# Side-chain preferences of a minibinder against a bacterial non-ribosomal peptide synthase

A tryptophan marked one edge of the site studied on this bacterial non-ribosomal peptide synthase, beside a largely helical surface of hydrophobic and acidic residues. The sequence used may represent a single domain of the enzyme.

Target sequence: MPSIPSAESLSGWLSSRIAAYVQREPGEIRADVPLAEYGLDSVYALTLAGDLEDHLGLPLDPTLMWDHPTIAGLTQALIQVLSAAA

The binder, a 93-residue minibinder, faced the site with a β-sheet.

Starting sequence: SLKRVKELREIKKEVIEYLEKKGFKVEDDKAIVIYLSENEAVLVDIRLRKDGKFVILVLKIREKEDGSFEELRFERVKIKNADEAIKKIEEFL

The predicted pose of the binder on its target:
């Protein structure tokens, strides 16, 4: 049975992925800051959904990213989706 | 494999060339962006999966007056070549 990643692990992955998108150090990415403040737009929502599907093995809708516009909120939403799929 | 990565690049090139020939304004950055109007666009991400298959993600959006986006349509589909990608994209145009 696939295991659900910890909130800490998933948040770290998101921070690292987002830092790469905006060409910043991972430590500059804060979990409670709206992603739009880093310059992320609808294009990143699509590509991040694809990256997350590849990472988690689970199809995701890009709207999840703008319904939960911080790493903290998105992490919790993803854990709920993964828990429901298990 | 390097061969499949080259094929992915060629699929993207064929898609962009087709769309530009049809007169669409197209950008290729993190994803392919097809501008339909002042506030509507189709976003396309074509990926090579670990199993060696190509997948296309197609997202139609509308920008609202407050600057936020509304999803009008989204599909994820396996494709074999550029012709299949174009056929799927055309459903959004």
């Amino acid at each position: 049975m696939p295991s659900i990643p910890s909130a800490e692990s998933l948040s770290g992955w998101l921070s690292s992925r987002i830092a790469a998108y905006v060409q910043r150090e991972p430590g500059e990415i804060r979990a409670d800051v709206p992603l739009a403040e880093y310059g992320l737009d609808s294009v990143y929502a699509l590509t991040l959904a694809g990256d997350l599907e590849d990472h988690l093995g689970l199809p995701l809708d890009p709207t999840l990213m703008w319904d939960h516009p911080t790493i903290a909120g998105l992490t919790q939403a993803l854990i709920q989706v993964l828990s429901a799929a298990a | 494999s390097l061969k499949r990565v080259k094929e992915l690049r060629e699929i993207k090139k064929e898609v962009i060339e087709y769309l530009e020939k049809k007169g669409f304004k197209v950008e290729d950055d993190k994803a392919i962006v097809i501008y339909l109007s002042e506030n509507e666009a189709v976003l396309v991400d074509i990926r090579l999966r670990k199993d060696g298959k190509f997948v296309i993600l197609v997202l139609k959006i509308r920008e609202k007056e407050d600057g936020s986006f509304e999803e009008l349509r989204f599909e994820r589909v396996k494709i074999k070549n550029a012709d299949e990608a174009i056929k799927k994209i055309e459903e959004f145009l």

All structures and changes in binding described here were predicted by computation, not observed in experiments. Each design was made from, and compared with, the best one so far, called the working design. Edited positions always belong to the binder.

## 1. Positions 31 and 59

The first design changed A to Y at position 31, which grazed target V43 and T47, and L to W at position 59, which lay against target L46 and P62. It ranked far worse, with no reliable binding pose. Either larger ring may have crowded the interface.

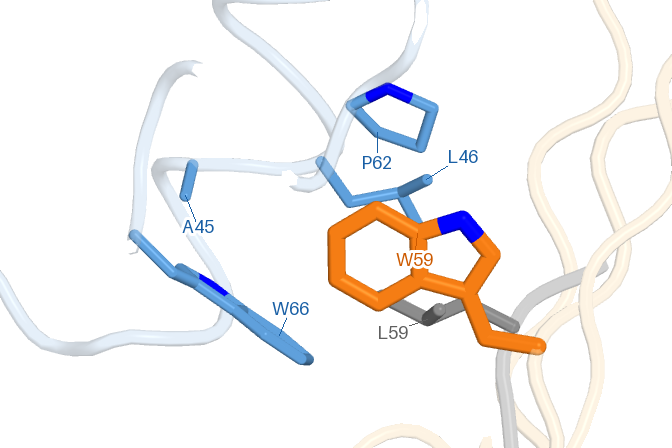
L to W at position 59, with the old side chain gray, the new one orange, and target A45, L46, P62 and W66 blue. The close-ups each come from a single predicted structure, whose polar contacts are dashed; only those that persist from model to model count as bonds in the text.

## 2. Positions 9 and 24

Neither R to E at position 9, in the first helix, nor F to Y at position 24, in a loop, replaced a residue in steady contact with the target. The pair was predicted to be beneficial and was carried forward. The new residues also lacked steady contacts, and although binder R47 gained packing against target D51, the improvement had no clear explanation.

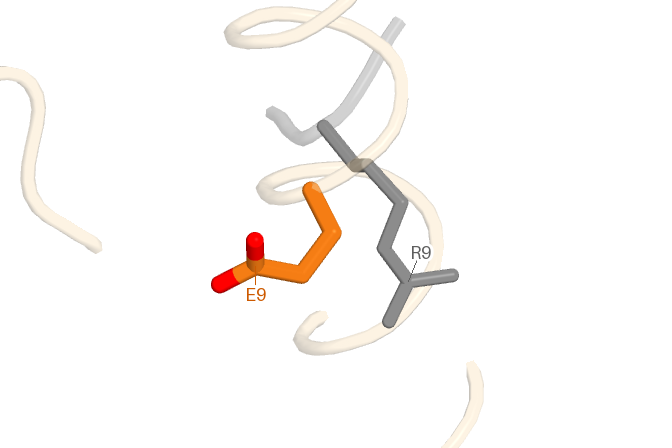
R to E at position 9, with no target residue near enough to draw.

## 3. Positions 29, 41 and 61

This design combined D to R at position 29, A to E at position 41 and I to V at position 61. Only I61 had engaged the target, at W66. The set was predicted to be neutral and was not kept. R29 formed a salt bridge with target D41 and E41 a hydrogen bond to target S42, gains perhaps offset by the shorter valine scarcely reaching W66.

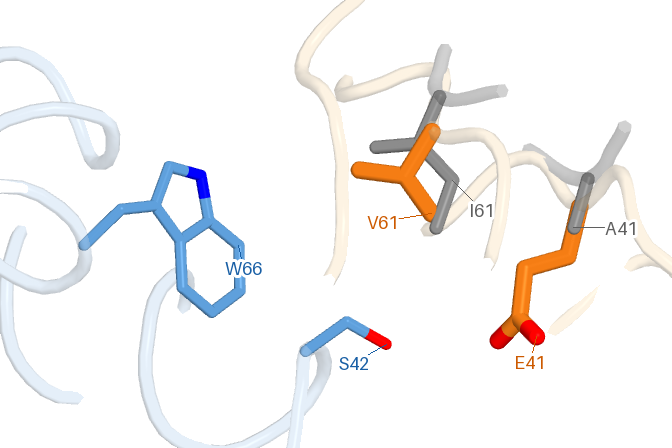
I to V at position 61 and A to E at position 41, near target S42 and W66.

## 4. Positions 30 and 47

K to G at position 30 removed a loop side chain resting on target Y21. R to Y at position 47 replaced a strand residue that paired with target D51 and D54 and hydrogen-bonded to the backbone of T47 and G50. Predicted affinity decreased sharply, and the binder could not be placed with confidence. Loss of the arginine's network was a plausible cause, though glycine may also have loosened the loop.

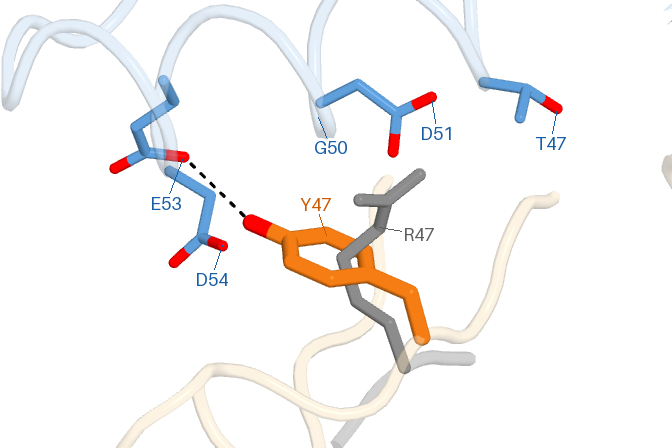
R to Y at position 47, facing target T47, G50, D51, E53 and D54.

## 5. Positions 57 and 71

The edits were L to R at position 57, which contacted target L46, and E to Q at position 71, which touched target T63 near the similarly charged D61. The result ranked better and became the working design. R57 retained L46 and added target G50 and a salt bridge to E53. Q71 hydrogen-bonded to target D61, W66 and the backbone of T63. Both edits plausibly suited the acidic surface, one adding attraction and the other removing repulsion.

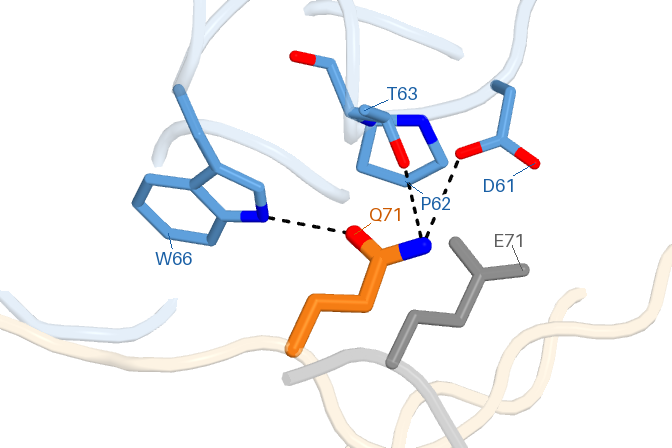
E to Q at position 71, beside target D61, P62, T63 and W66.

## 6. Positions 29 and 57

D to R at position 29, a loop site without steady contacts, accompanied R to G at position 57, which had engaged target L46, G50 and E53. The combination was computed to be unfavorable. R29 again paired with target D41, apparently too little to compensate for a glycine that only brushed L46.

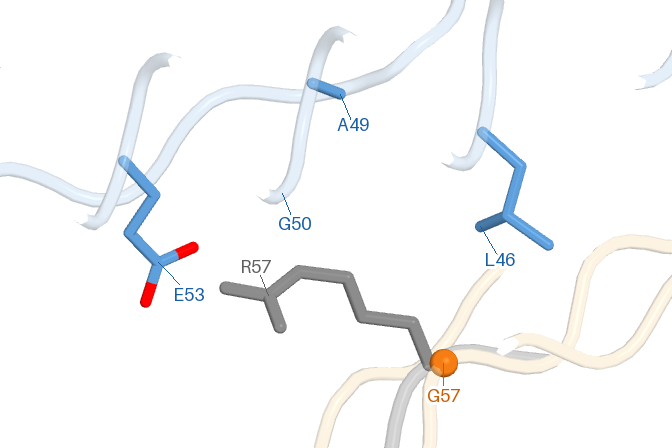
R to G at position 57, opposite target L46, A49, G50 and E53.

## 7. Positions 57 and 71

R to F at position 57 replaced a partner of target E53, and Q to E at position 71 replaced the amide bonded to target D61, T63 and W66. This design was far inferior by the score. F57 kept the packing against target L46 and G50 without the salt bridge, while E71 put negative charge back beside D61. Both electrostatic changes probably contributed.

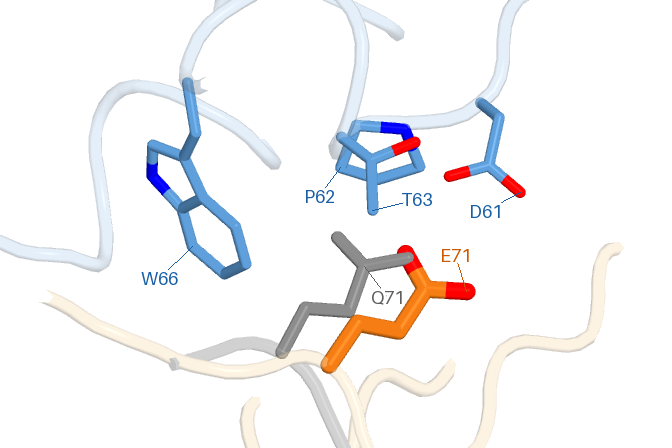
Q to E at position 71, among target D61, P62, T63 and W66.

## 8. Positions 30 and 47

Two edits preserved charge: K to R at position 30, which contacted target Y21 and V43, and R to K at position 47, which bridged target D51 and D54. They were predicted to be strongly deleterious. R30 touched Y21 but not V43, and K47 kept D51 but lost D54 and the backbone hydrogen bonds. Charge alone seemed insufficient, since lysine cannot spread hydrogen bonds as widely as arginine's guanidinium group.

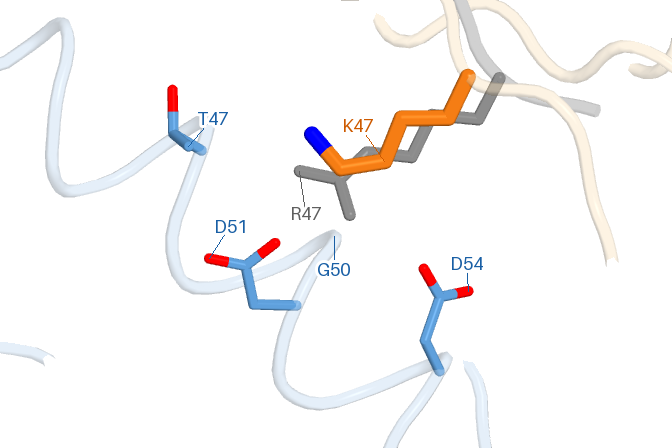
R to K at position 47, with target T47, G50, D51 and D54.

## 9. Positions 32 and 71

I to V at position 32, which had no lasting target contact, was paired with Q to E at position 71, the partner of target D61, T63 and W66. Predicted affinity decreased. V32 remained out of contact, whereas E71 lost the hydrogen bonds and faced the charge of D61, making it the likelier cause.

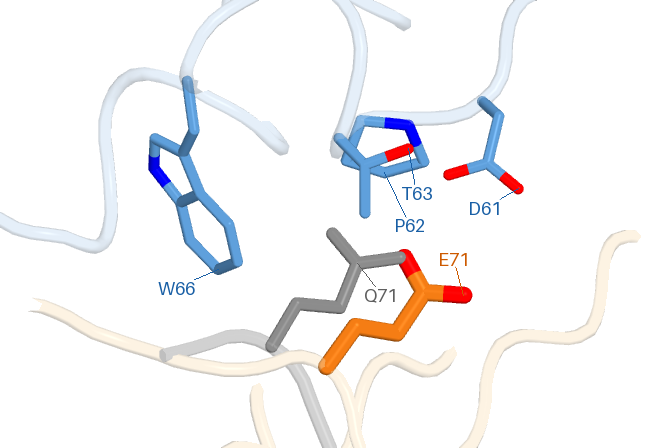
Q to E at position 71, near target D61, P62, T63 and W66.

## 10. Positions 57 and 71

R to Y at position 57 and Q to E at position 71 again altered partners of target E53 and D61, respectively. The design ranked worse. Y57 lay against target L46 and G50 and hydrogen-bonded to E53, which may explain why the setback was smaller than with phenylalanine. E71 presumably still repelled D61.

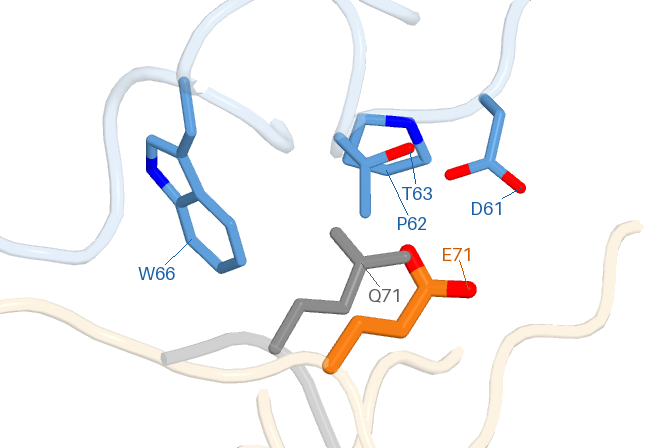
Target D61, P62, T63 and W66 around the edit of Q to E at position 71.

## 11. Positions 30, 43 and 57

This design changed K to L at position 30, which contacted target Y21 and V43; L to F at position 43, also on V43; and R to G at position 57, which engaged target L46, G50 and E53. Predicted affinity increased, and all three edits entered the working design.

L30 settled against target Y21 and Y44, its backbone hydrogen-bonding to T47, and F43 covered target S42 and V43. Binder V33 gained contact with V43, and binder L59 and I61 with target W66. Broader hydrophobic packing probably outweighed the lost salt bridge and the hydrogen bonds that Q71 gave up. G57 had also appeared in an unfavorable design, so it may merely have been tolerated.

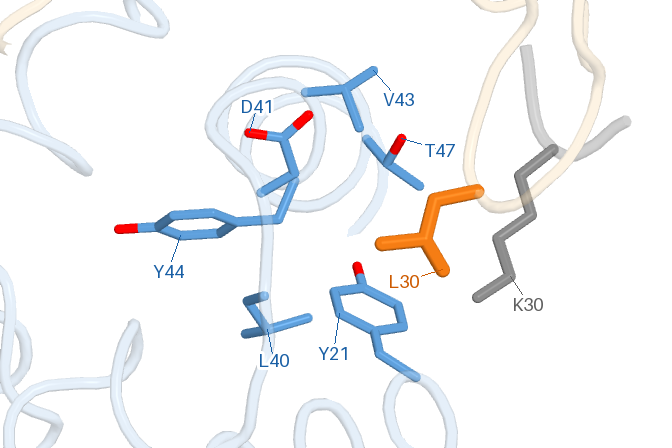
K to L at position 30, with target Y21, V43, Y44 and T47 among its neighbors.

## 12. Positions 30 and 76

L to F at position 30 enlarged the residue against target Y21 and Y44, while R to H at position 76 replaced one bonded to target E53 and the backbone of L46. The pair was computed to be highly unfavorable. No dependable pose emerged, so crowding at the tyrosines and loss of the salt bridge remained conjectures.

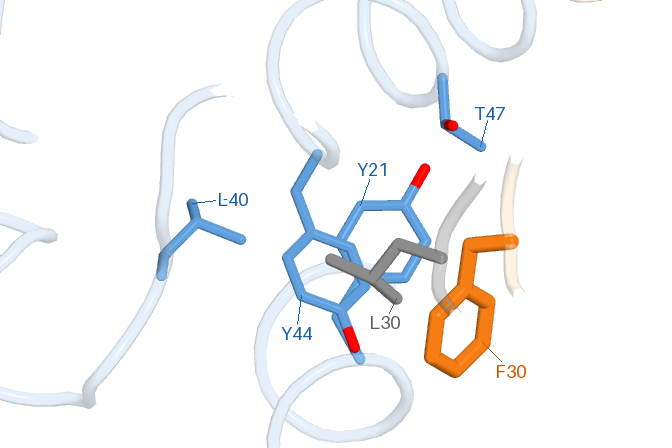
L to F at position 30, beside target Y21, L40, Y44 and T47.

## 13. Positions 43 and 71

The edits were F to Y at position 43, over target S42 and V43, and Q to A at position 71, next to target D61 and T63. Predicted affinity was essentially unchanged, and the working design stood. Y43 added a hydrogen bond to S42, while A71 made only glancing contacts. Either the effects cancelled, or avoiding negative charge at position 71 mattered more than hydrogen bonding there.

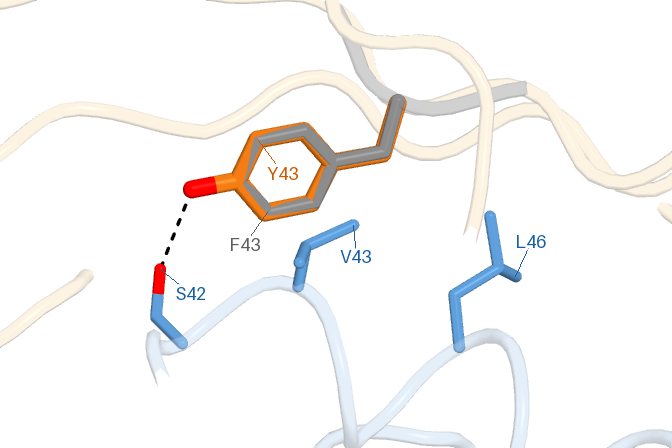
F to Y at position 43, with target S42, V43 and L46.

## 14. Positions 30 and 71

L to N at position 30, against target Y21 and Y44, came with Q to E at position 71, bonded to target D61. The design was inferior by the score. N30 left both tyrosines and only skimmed target T47, and E71 again sat near D61. Lost packing and charge repulsion could each have contributed.

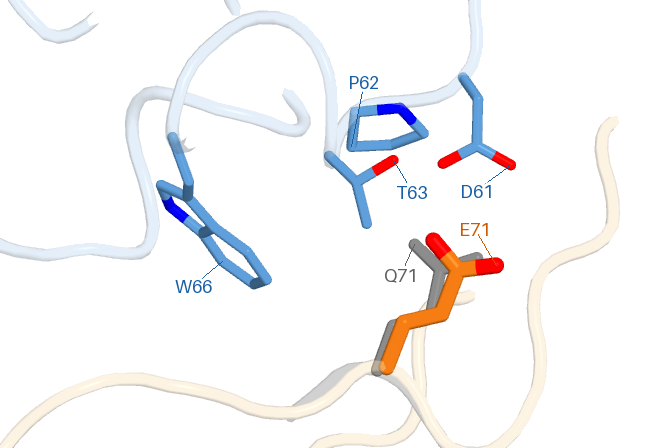
Q to E at position 71, facing target D61, P62, T63 and W66.

## 15. Positions 45, 47 and 76

This design changed D to R at position 45, which lay on target L46; R to Y at position 47, paired with target D51 and D54; and R to E at position 76, paired with target E53. It ranked far worse. R45 took up a salt bridge to D51, but Y47 hardly reached the target and E76 confronted the like charge of E53. The new arginine apparently could not replace those removed.

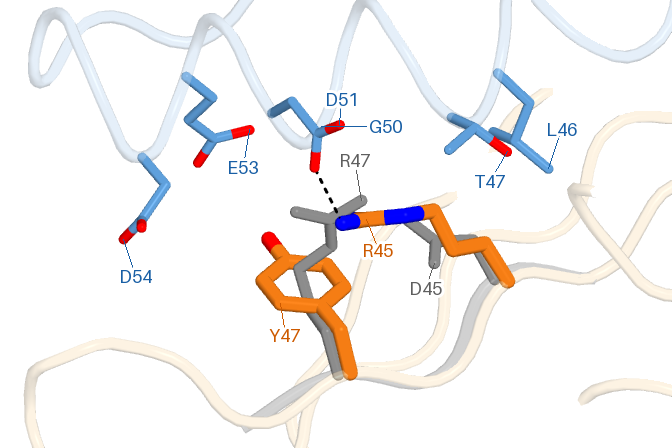
D to R at position 45 and R to Y at position 47, along target L46, T47, G50, D51, E53 and D54.

## 16. Positions 30 and 74

L to K at position 30 restored the original residue at the contact with target Y21 and Y44, and F to Y at position 74 added a hydroxyl to the ring on target L46 and P62. Predicted affinity fell steeply. K30 kept only Y21, while Y74 additionally touched target D61. Reduced loop packing was a likely cost, possibly compounded by partial burial of the hydroxyl.

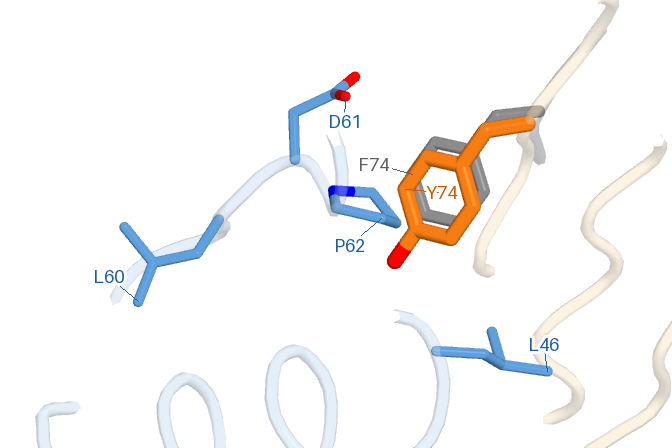
F to Y at position 74, near target L46, L60, D61 and P62.

## 17. Positions 49, 59 and 71

The edits were R to N at position 49, paired with target E53; L to Y at position 59, against target L46, P62 and W66; and Q to Y at position 71, beside target D61 and T63. They were predicted to be strongly deleterious and gave no trustworthy pose. As in the first design, an aromatic residue at position 59 may have been too bulky, although that edit was never tested alone.

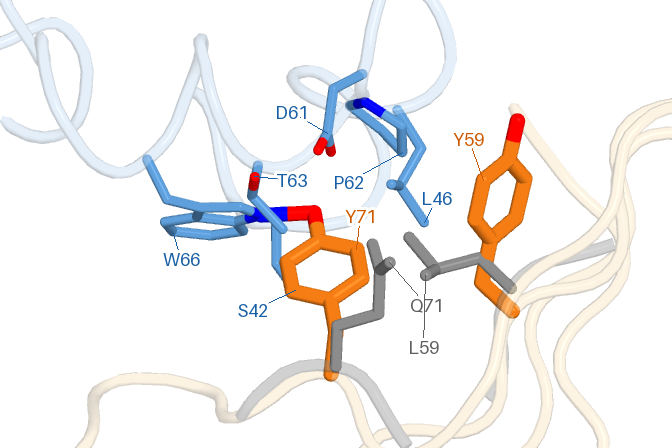
Q to Y at position 71 and L to Y at position 59, with target S42, L46, D61, P62, T63 and W66.

## What the predictions favored

Design 11 was the best overall and ranked far better than the start. It differed from the starting binder in carrying E9, Y24, L30, F43, G57 and Q71.

Final sequence: SLKRVKELEEIKKEVIEYLEKKGYKVEDDLAIVIYLSENEAVFVDIRLRKDGKFVIGVLKIREKEDGSFEQLRFERVKIKNADEAIKKIEEFL

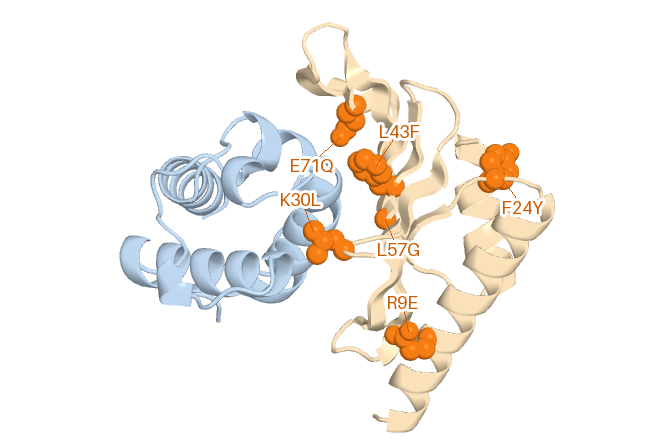
The final complex, with the target pale blue, the binder pale orange and side chains that differ from the start as orange spheres.

Because edits always came in groups, the preferences at single positions were inferred. Against the target's acidic helix, the predictions favored arginine: binder R47 for target D51, D54 and the nearby backbone, and binder R49 and R76 for target E53.

On the hydrophobic surface they favored closely fitting nonpolar side chains. Binder L30 met target Y21 and Y44, binder V33 and F43 covered target V43, binder L59 and F74 lay on target L46 and P62, and binder I61 and F69 joined L59 at target W66. Tyrosine also appeared acceptable at position 43, and position 57 needed no side chain in the final context. At position 71, beside target D61, the predictions favored an uncharged residue such as glutamine or alanine.

The features to avoid, by these predictions, were negative charge at positions 71 and 76, replacement of R47 even by lysine, large aromatic rings at position 59, and exchange of L30 for a polar, charged or bulkier residue.